Designing a minibinder against an ester cyclase

The target is an ester cyclase from an Acidimicrobiaceae bacterium. Its site is a largely hydrophobic stretch of beta strands, bordered by loops and a helix.

Target sequence: MTDKRSKPNVERLYECLTDGRYEEARTFLHPDYHSNTQPYETSADALFEEVEAIKQAMTSLKRETILTMVDGDMEVILQRVEGIDPSSGDTVAYRSADFFRKAGDGRFIEHWDAITFDGDDLFDSIEL

Starting binder, 64 residues: MRVRIKQDGRKKSDNELELEVTAYIFDDDGNLVAIEEMKAIGTPSEVAEALIELYEKVKEKLKQ

Predicted structure:
Amino acid sequence: MTDKRSKPNVERLYECLTDGRYEEARTFLHPDYHSNTQPYETSADALFEEVEAIKQAMTSLKRETILTMVDGDMEVILQRVEGIDPSSGDTVAYRSADFFRKAGDGRFIEHWDAITFDGDDLFDSIEL
Amino acid sequence: MRVRIKQDGRKKSDNELELEVTAYIFDDDGNLVAIEEMKAIGTPSEVAEALIELYEKVKEKLKQ
């Protein structure tokens, strides 16, 4: 008996995004993928562009999964993301809660998030 | 208007997620004009529904 276990698809997605493996990341995403909380994230390509922008704003980006849960067509991941602001050299970090709904074919089609930056009680926020 | 989010979440059990979210709503002058919040404990789907409900309340405040 092996101890290997399959990772939830949402964890595999974020590994691909972190590593820049966007064609592999696309295999998890429905053609109609969109965010309901980030209005410009209207496609997989828009997601990849945003991920690239984040990586440029936070160099040496490191992701820590706090928790992952799967419930029917919903997968949720809570994570802490940390990196270095290249303009200041300071560590910057945020926590996010990300919810993904799967379409009938098992690919993610809808996304919601809630993001809190470390260090201050209040930060500029997501657009709704 | 602008919205700032404070969130914290934790696993309560193998099937139970707790998520707290507070949305602080500021006008264009930077004054706090509303606070909307949720706290939900349940399955990921139940918690997601609570988050969706919170954001609908926030959207309603942004129309004002």

At the start, the binder's first strand makes backbone hydrogen bonds to target T116, while its second strand and helix cover target M69, F99 and W112. All structures and outcomes here are computed, and none has been confirmed by experiment.

The first candidate carries V3S, Q7D and A48M, and affinity will probably fall sharply. Binder Q7 had bonded to target T116 and A48 had rested on target F99, with V3 peripheral. The variant cannot be placed reliably, so no one change can be blamed.

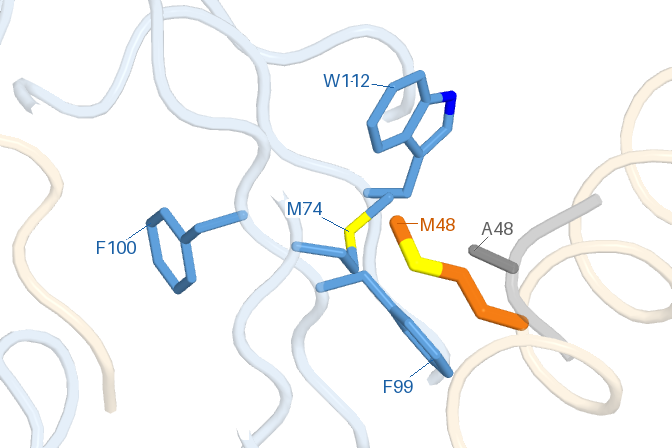
A48M laid onto the earlier pose near target M74, F99 and W112, with the old side chain gray, the new orange and target residues blue. These views use one predicted model apiece and draw its polar contacts as dashes; a bond that most other predictions lack is treated as absent in the text.

D8E and E16I on the binder: predicted binding goes up. Position 8, in the first strand, has no stable contact either way, and position 16, in the second, still only grazes target M69. The contacts don't explain the gain, but both changes are kept.

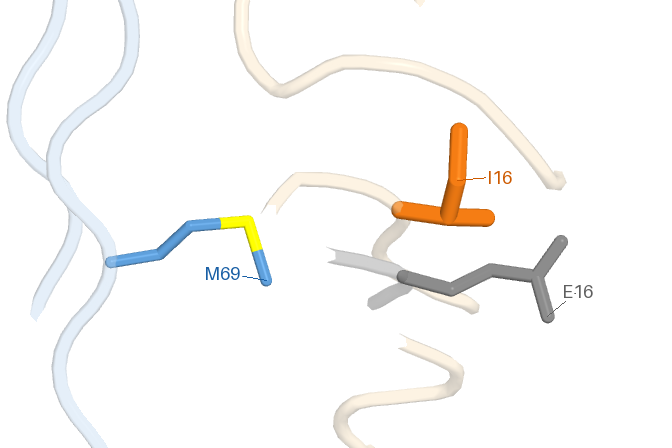
E16I beside target M69.

Next is the V3I, P44D and V58A candidate, whose modelled binding is far weaker than that of the best design so far. No dependable pose emerges. Of the three, only helix residue P44 was well engaged, against target M69, D71, M74 and V76. An aspartate plausibly suits neither those hydrophobic groups nor the neighbouring acid.

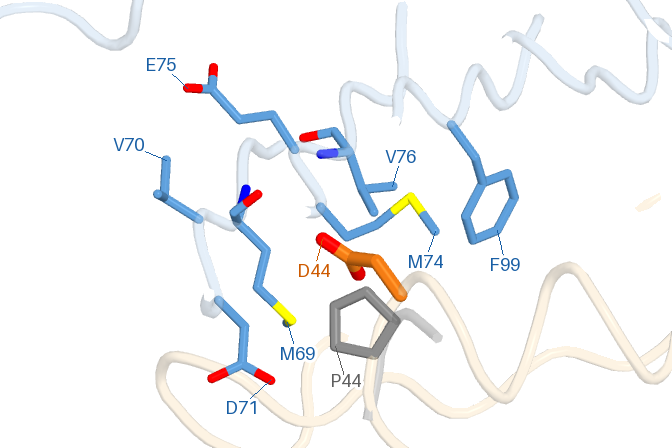
P44D laid onto the earlier pose, among target M69, D71, M74 and V76.

The N15Y and K59I form is predicted to perform far worse. Binder N15, in a loop, had brushed target M69 and D71, and K59 had leaned on target L128. With the variant's placement uncertain, the cause stays open.

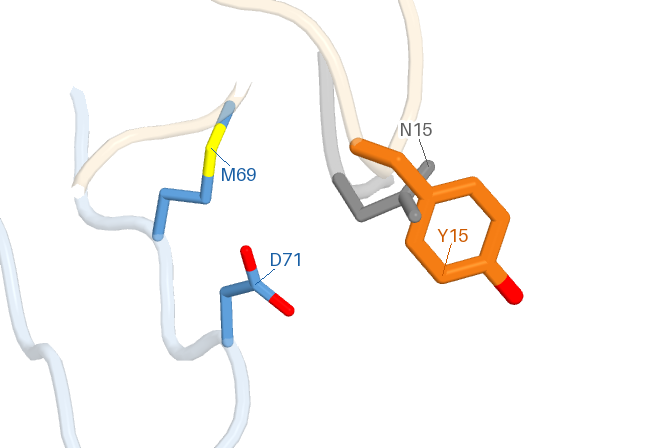
N15Y near target M69 and D71.

With I5N and K11Y, both in the first strand, affinity is expected to drop steeply. The tyrosine keeps the lysine's contact with target M69, but the asparagine gives up packing on target A114 and the backbone bond to T116. A polar side chain probably anchors this strand poorly.

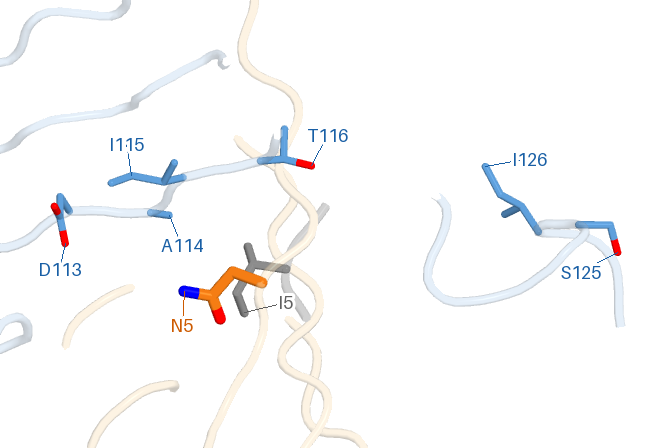
I5N beside target A114, I115 and T116.

R2H and S45Y: computed binding is far down. First-strand position 2 loses its faint touch on target L122 and D124, while the helix tyrosine settles against target M74, which serine hardly reached. Binder R4 gains a salt bridge to target D120 and K59 leaves target L128, none of which clearly explains so large a loss.

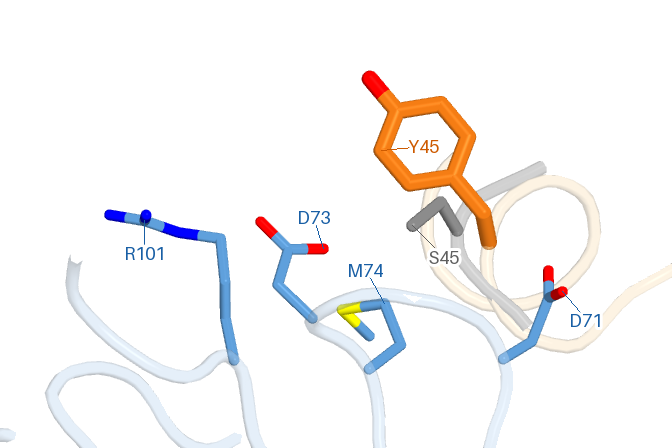
S45Y near target D73, M74 and R101.

For the Q7F, Y55H and K59R candidate, predicted binding is stronger than that of the best design so far. F7 keeps the glutamine's contacts with target A114 and T116, spreads across L78, R95, S96 and A97, and adds a backbone bond to R95. On the helix, H55 retains target T37 but not I126, and R59 leaves target L128. The broad aromatic packing is the likeliest benefit, though it isn't isolated. All three carry forward.

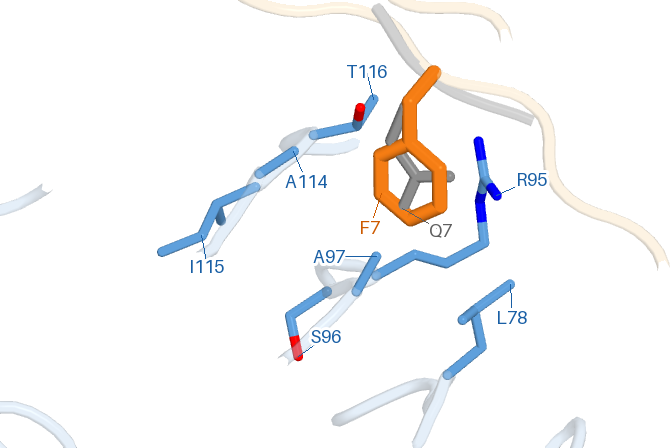
Q7F among target L78, R95, S96, A97, A114 and T116.

The L19V, A48R and I52T form performs far worse in the prediction. The shorter valine, in the second strand, no longer reaches target F99. Binder R48 lies against target M74 and W112, and T52 trades packing for a hydrogen bond to W112. Together they probably make a hydrophobic contact too loose and polar.

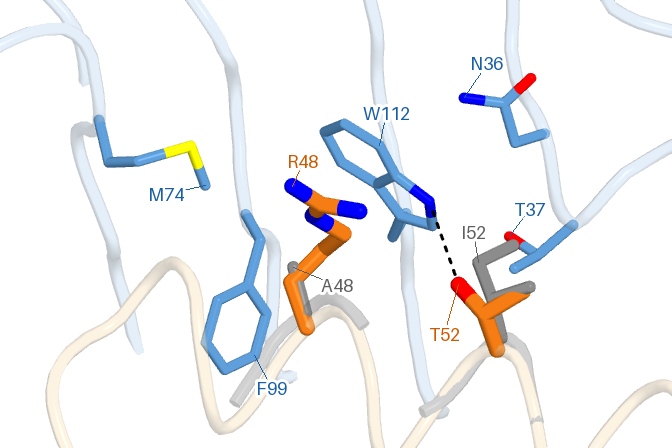
A48R and I52T near target N36, M74, F99 and W112.

With K11E alone, affinity will probably decrease greatly. Both side chains lie against target M69, so the contacts offer no explanation. Reversing the charge may be unfavourable against this acidic target.

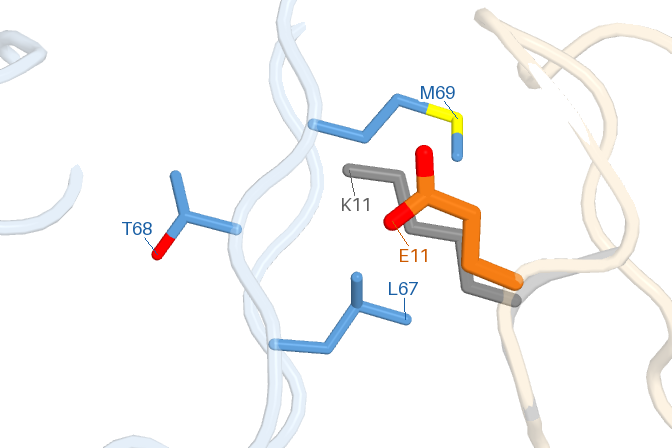
K11E beside target L67, T68 and M69.

R2K, I16E and L54F: modelled binding is down. Binder R2 had come to rest on target L122, and lysine loses that contact, while positions 16 and 54 stay marginal. Binder R4 and K6 also leave target F123, and I5 loses its bond to target T116, suggesting a loosened first strand.

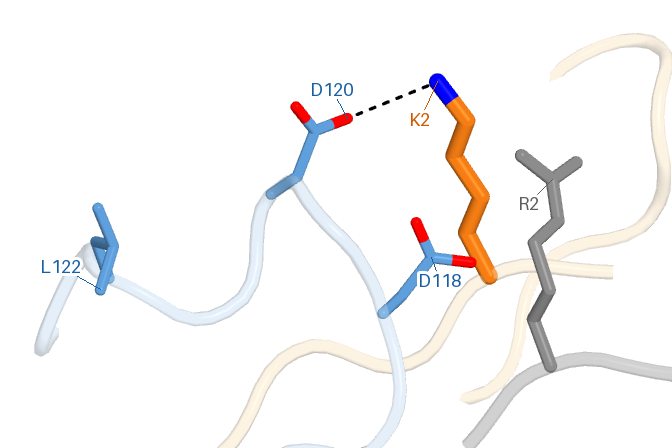
R2K near target D118, D120 and L122.

The R4F and H55S candidate has much weaker predicted binding. S55 still meets target T37, but F4 loses the arginine's packing on target L122 and F123 and its salt bridge to D120. A rigid, uncharged ring seems a poor substitute for that long, cationic side chain.

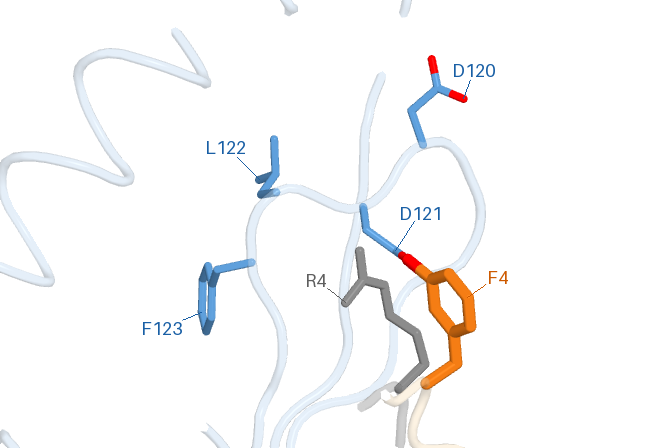
R4F near target D120, L122 and F123.

The A48W form is computed to do far worse than the best design so far. Alanine touched target W112, whereas tryptophan also reaches M74, F99, E110 and H111. Despite the wider contact, the indole is probably too bulky for the helix to seat well.

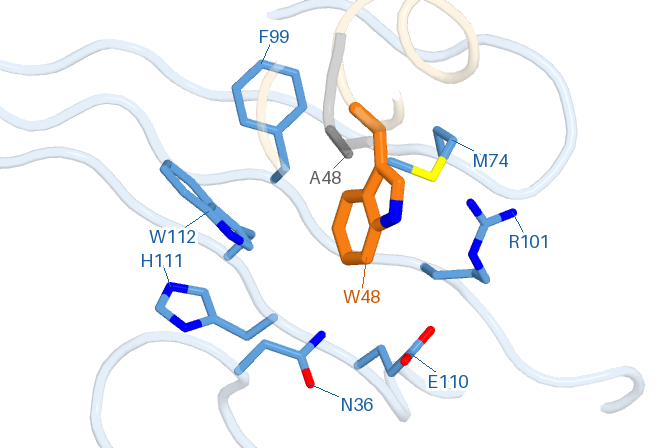
A48W among target M74, F99, E110, H111 and W112.

Given F7D, D14V and T43Y, expected affinity falls heavily. Both loop positions remain peripheral, but D7 keeps only target R95 from the phenylalanine's broad patch. The binder shifts and its I5 loses the backbone bond to target T116, consistent with the ring having been an anchor.

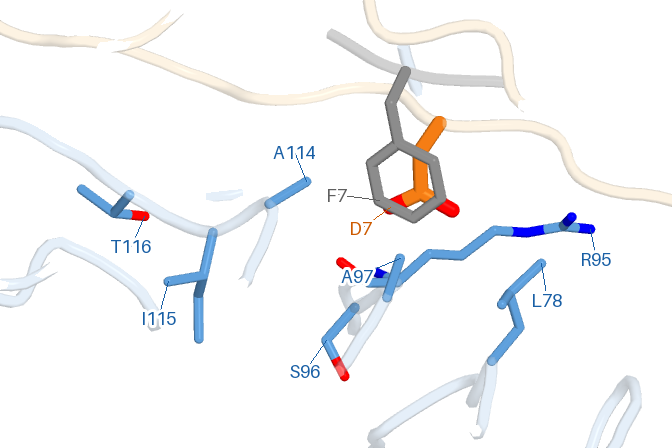
F7D near target L78, R95, A97 and A114.

R4N, N15W and F26W: predicted binding is sharply down. Each change sheds contacts, position 4 with target D120, L122 and F123, position 15 with target D71, and second-strand position 26 with target L122 and I126. Any of these losses could contribute.

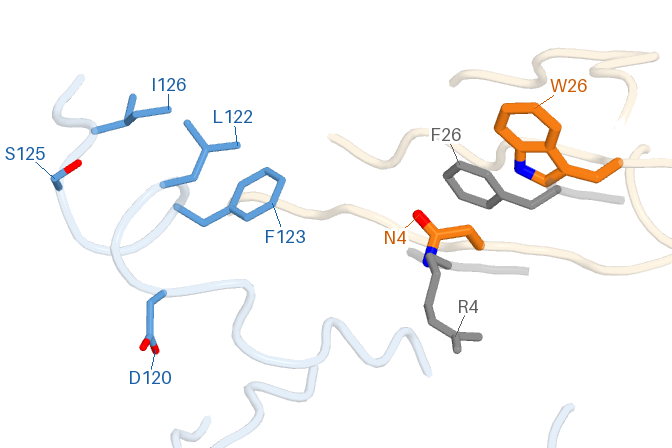
R4N and F26W near target D120, L122, F123 and I126.

For the R4Y, G9S and S13T candidate, computed binding is far weaker. Positions 9 and 13 only skim the target before and after, though binder F7 loses target L78. Tyrosine, like phenylalanine and asparagine, makes no lasting contact at position 4, which again points to the missing arginine.

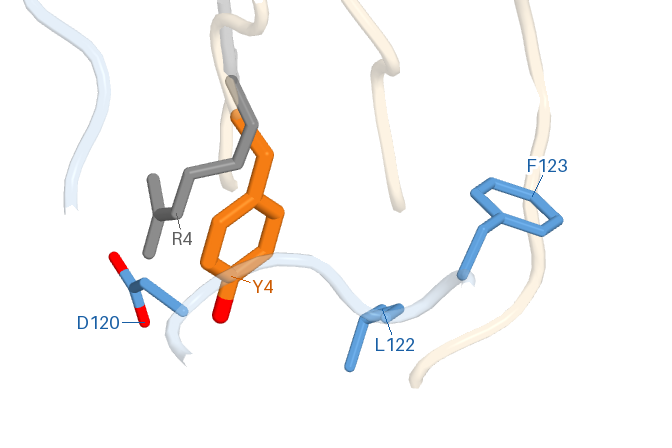
R4Y near target D120, L122 and F123.

The N15Y, V47M and A48I form is expected to perform much worse. The original residues met target D71, F99 and W112 respectively, and the variant has no trustworthy pose. Enlarging adjacent helix residues may crowd the interface, although N15Y also appeared in an earlier candidate that could not be placed.

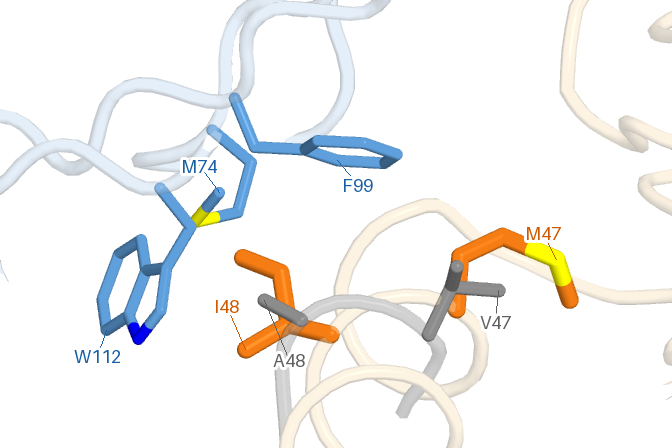
A48I and V47M near target M74, F99 and W112.

With A48L alone, affinity will probably increase. Leucine keeps target W112 and adds M74 and F99, although binder R4 slips off target F123. It appears to fill a hydrophobic space that alanine underfills and tryptophan overfills. The change is kept.

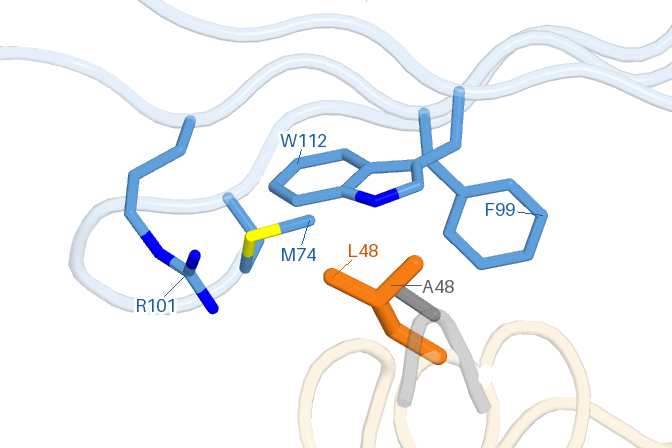
A48L among target M74, F99 and W112.

D14T and S45Y: modelled binding is far below that of the best design so far. Both positions were marginal, but now T14 meets target N36, and Y45 bonds to target D73 and lies on M74. The binder shifts, with its G9 replacing I5 as a backbone partner of target T116. The new contacts seem to come at the cost of the original strand pairing.

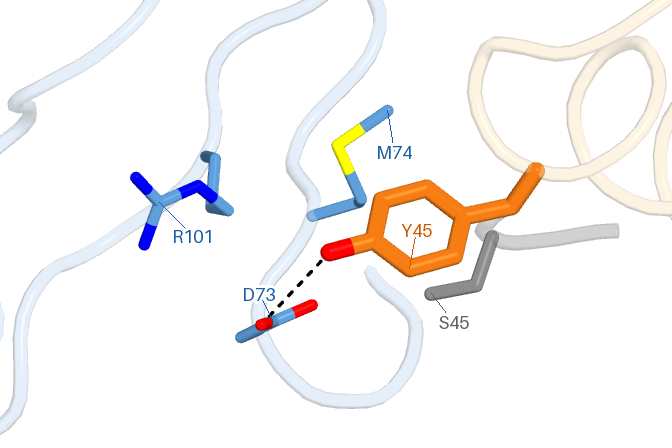
S45Y beside target D73, M74 and R101.

For the F7P, L48A and R59K candidate, predicted binding is weaker. Proline keeps part of the ring's patch but loses target L78 and T116 and, perhaps for want of an amide hydrogen, the backbone bond to R95. Binder A48 gives up target M74, and K59 loses the arginine's bond to the backbone of target N36. Their effects can't be separated.

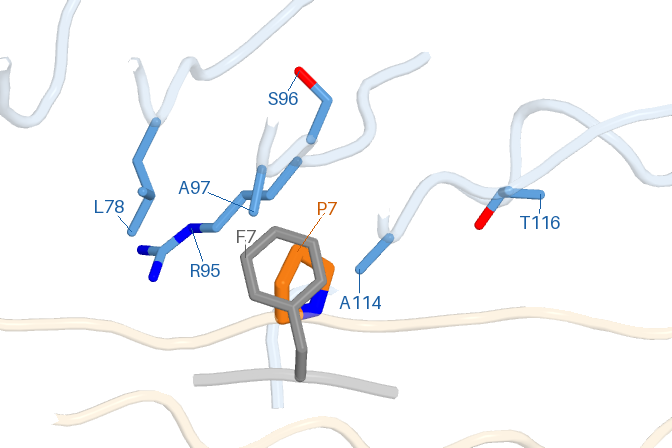
F7P near target L78, R95, A97, A114 and T116.

The best design overall is the A48L candidate, which also carries Q7F, D8E, E16I, Y55H and K59R. It is predicted to bind far better than the start, with a confidently modelled interface.

Final sequence: MRVRIKFEGRKKSDNILELEVTAYIFDDDGNLVAIEEMKAIGTPSEVLEALIELHEKVREKLKQ

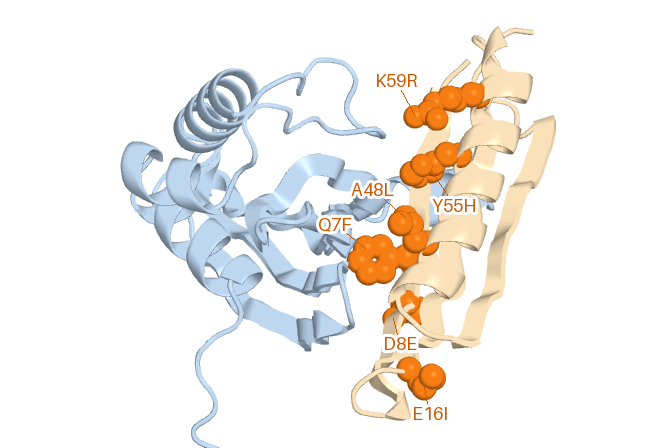
The final complex, with the target pale blue, the binder pale orange and side chains that differ from the start as orange spheres.

The predictions favor a first strand held by backbone bonds to target T116 and R95, with a hydrophobic I5 and an aromatic F7 covering the patch around target L78, A97 and A114. Charged binder residues flank them: R4 on target L122, E8 paired with target R95, and K11 over target M69. Around target F99 they favor aliphatic side chains at binder L17, L19, V47, L48 and L51, with P44 against target M74 and V76 and I52 on target W112. Binder H55 and R59 add polar contacts by the target's N36 and T37 loop.

The clearest things to avoid, each tested alone, are glutamate at binder position 11 and tryptophan at 48, where leucine is preferred. Candidates with several changes also argue, less directly, against replacing R4, putting asparagine at 5, aspartate at 7 or 44, or tyrosine at 45, and placing large aromatics at 15.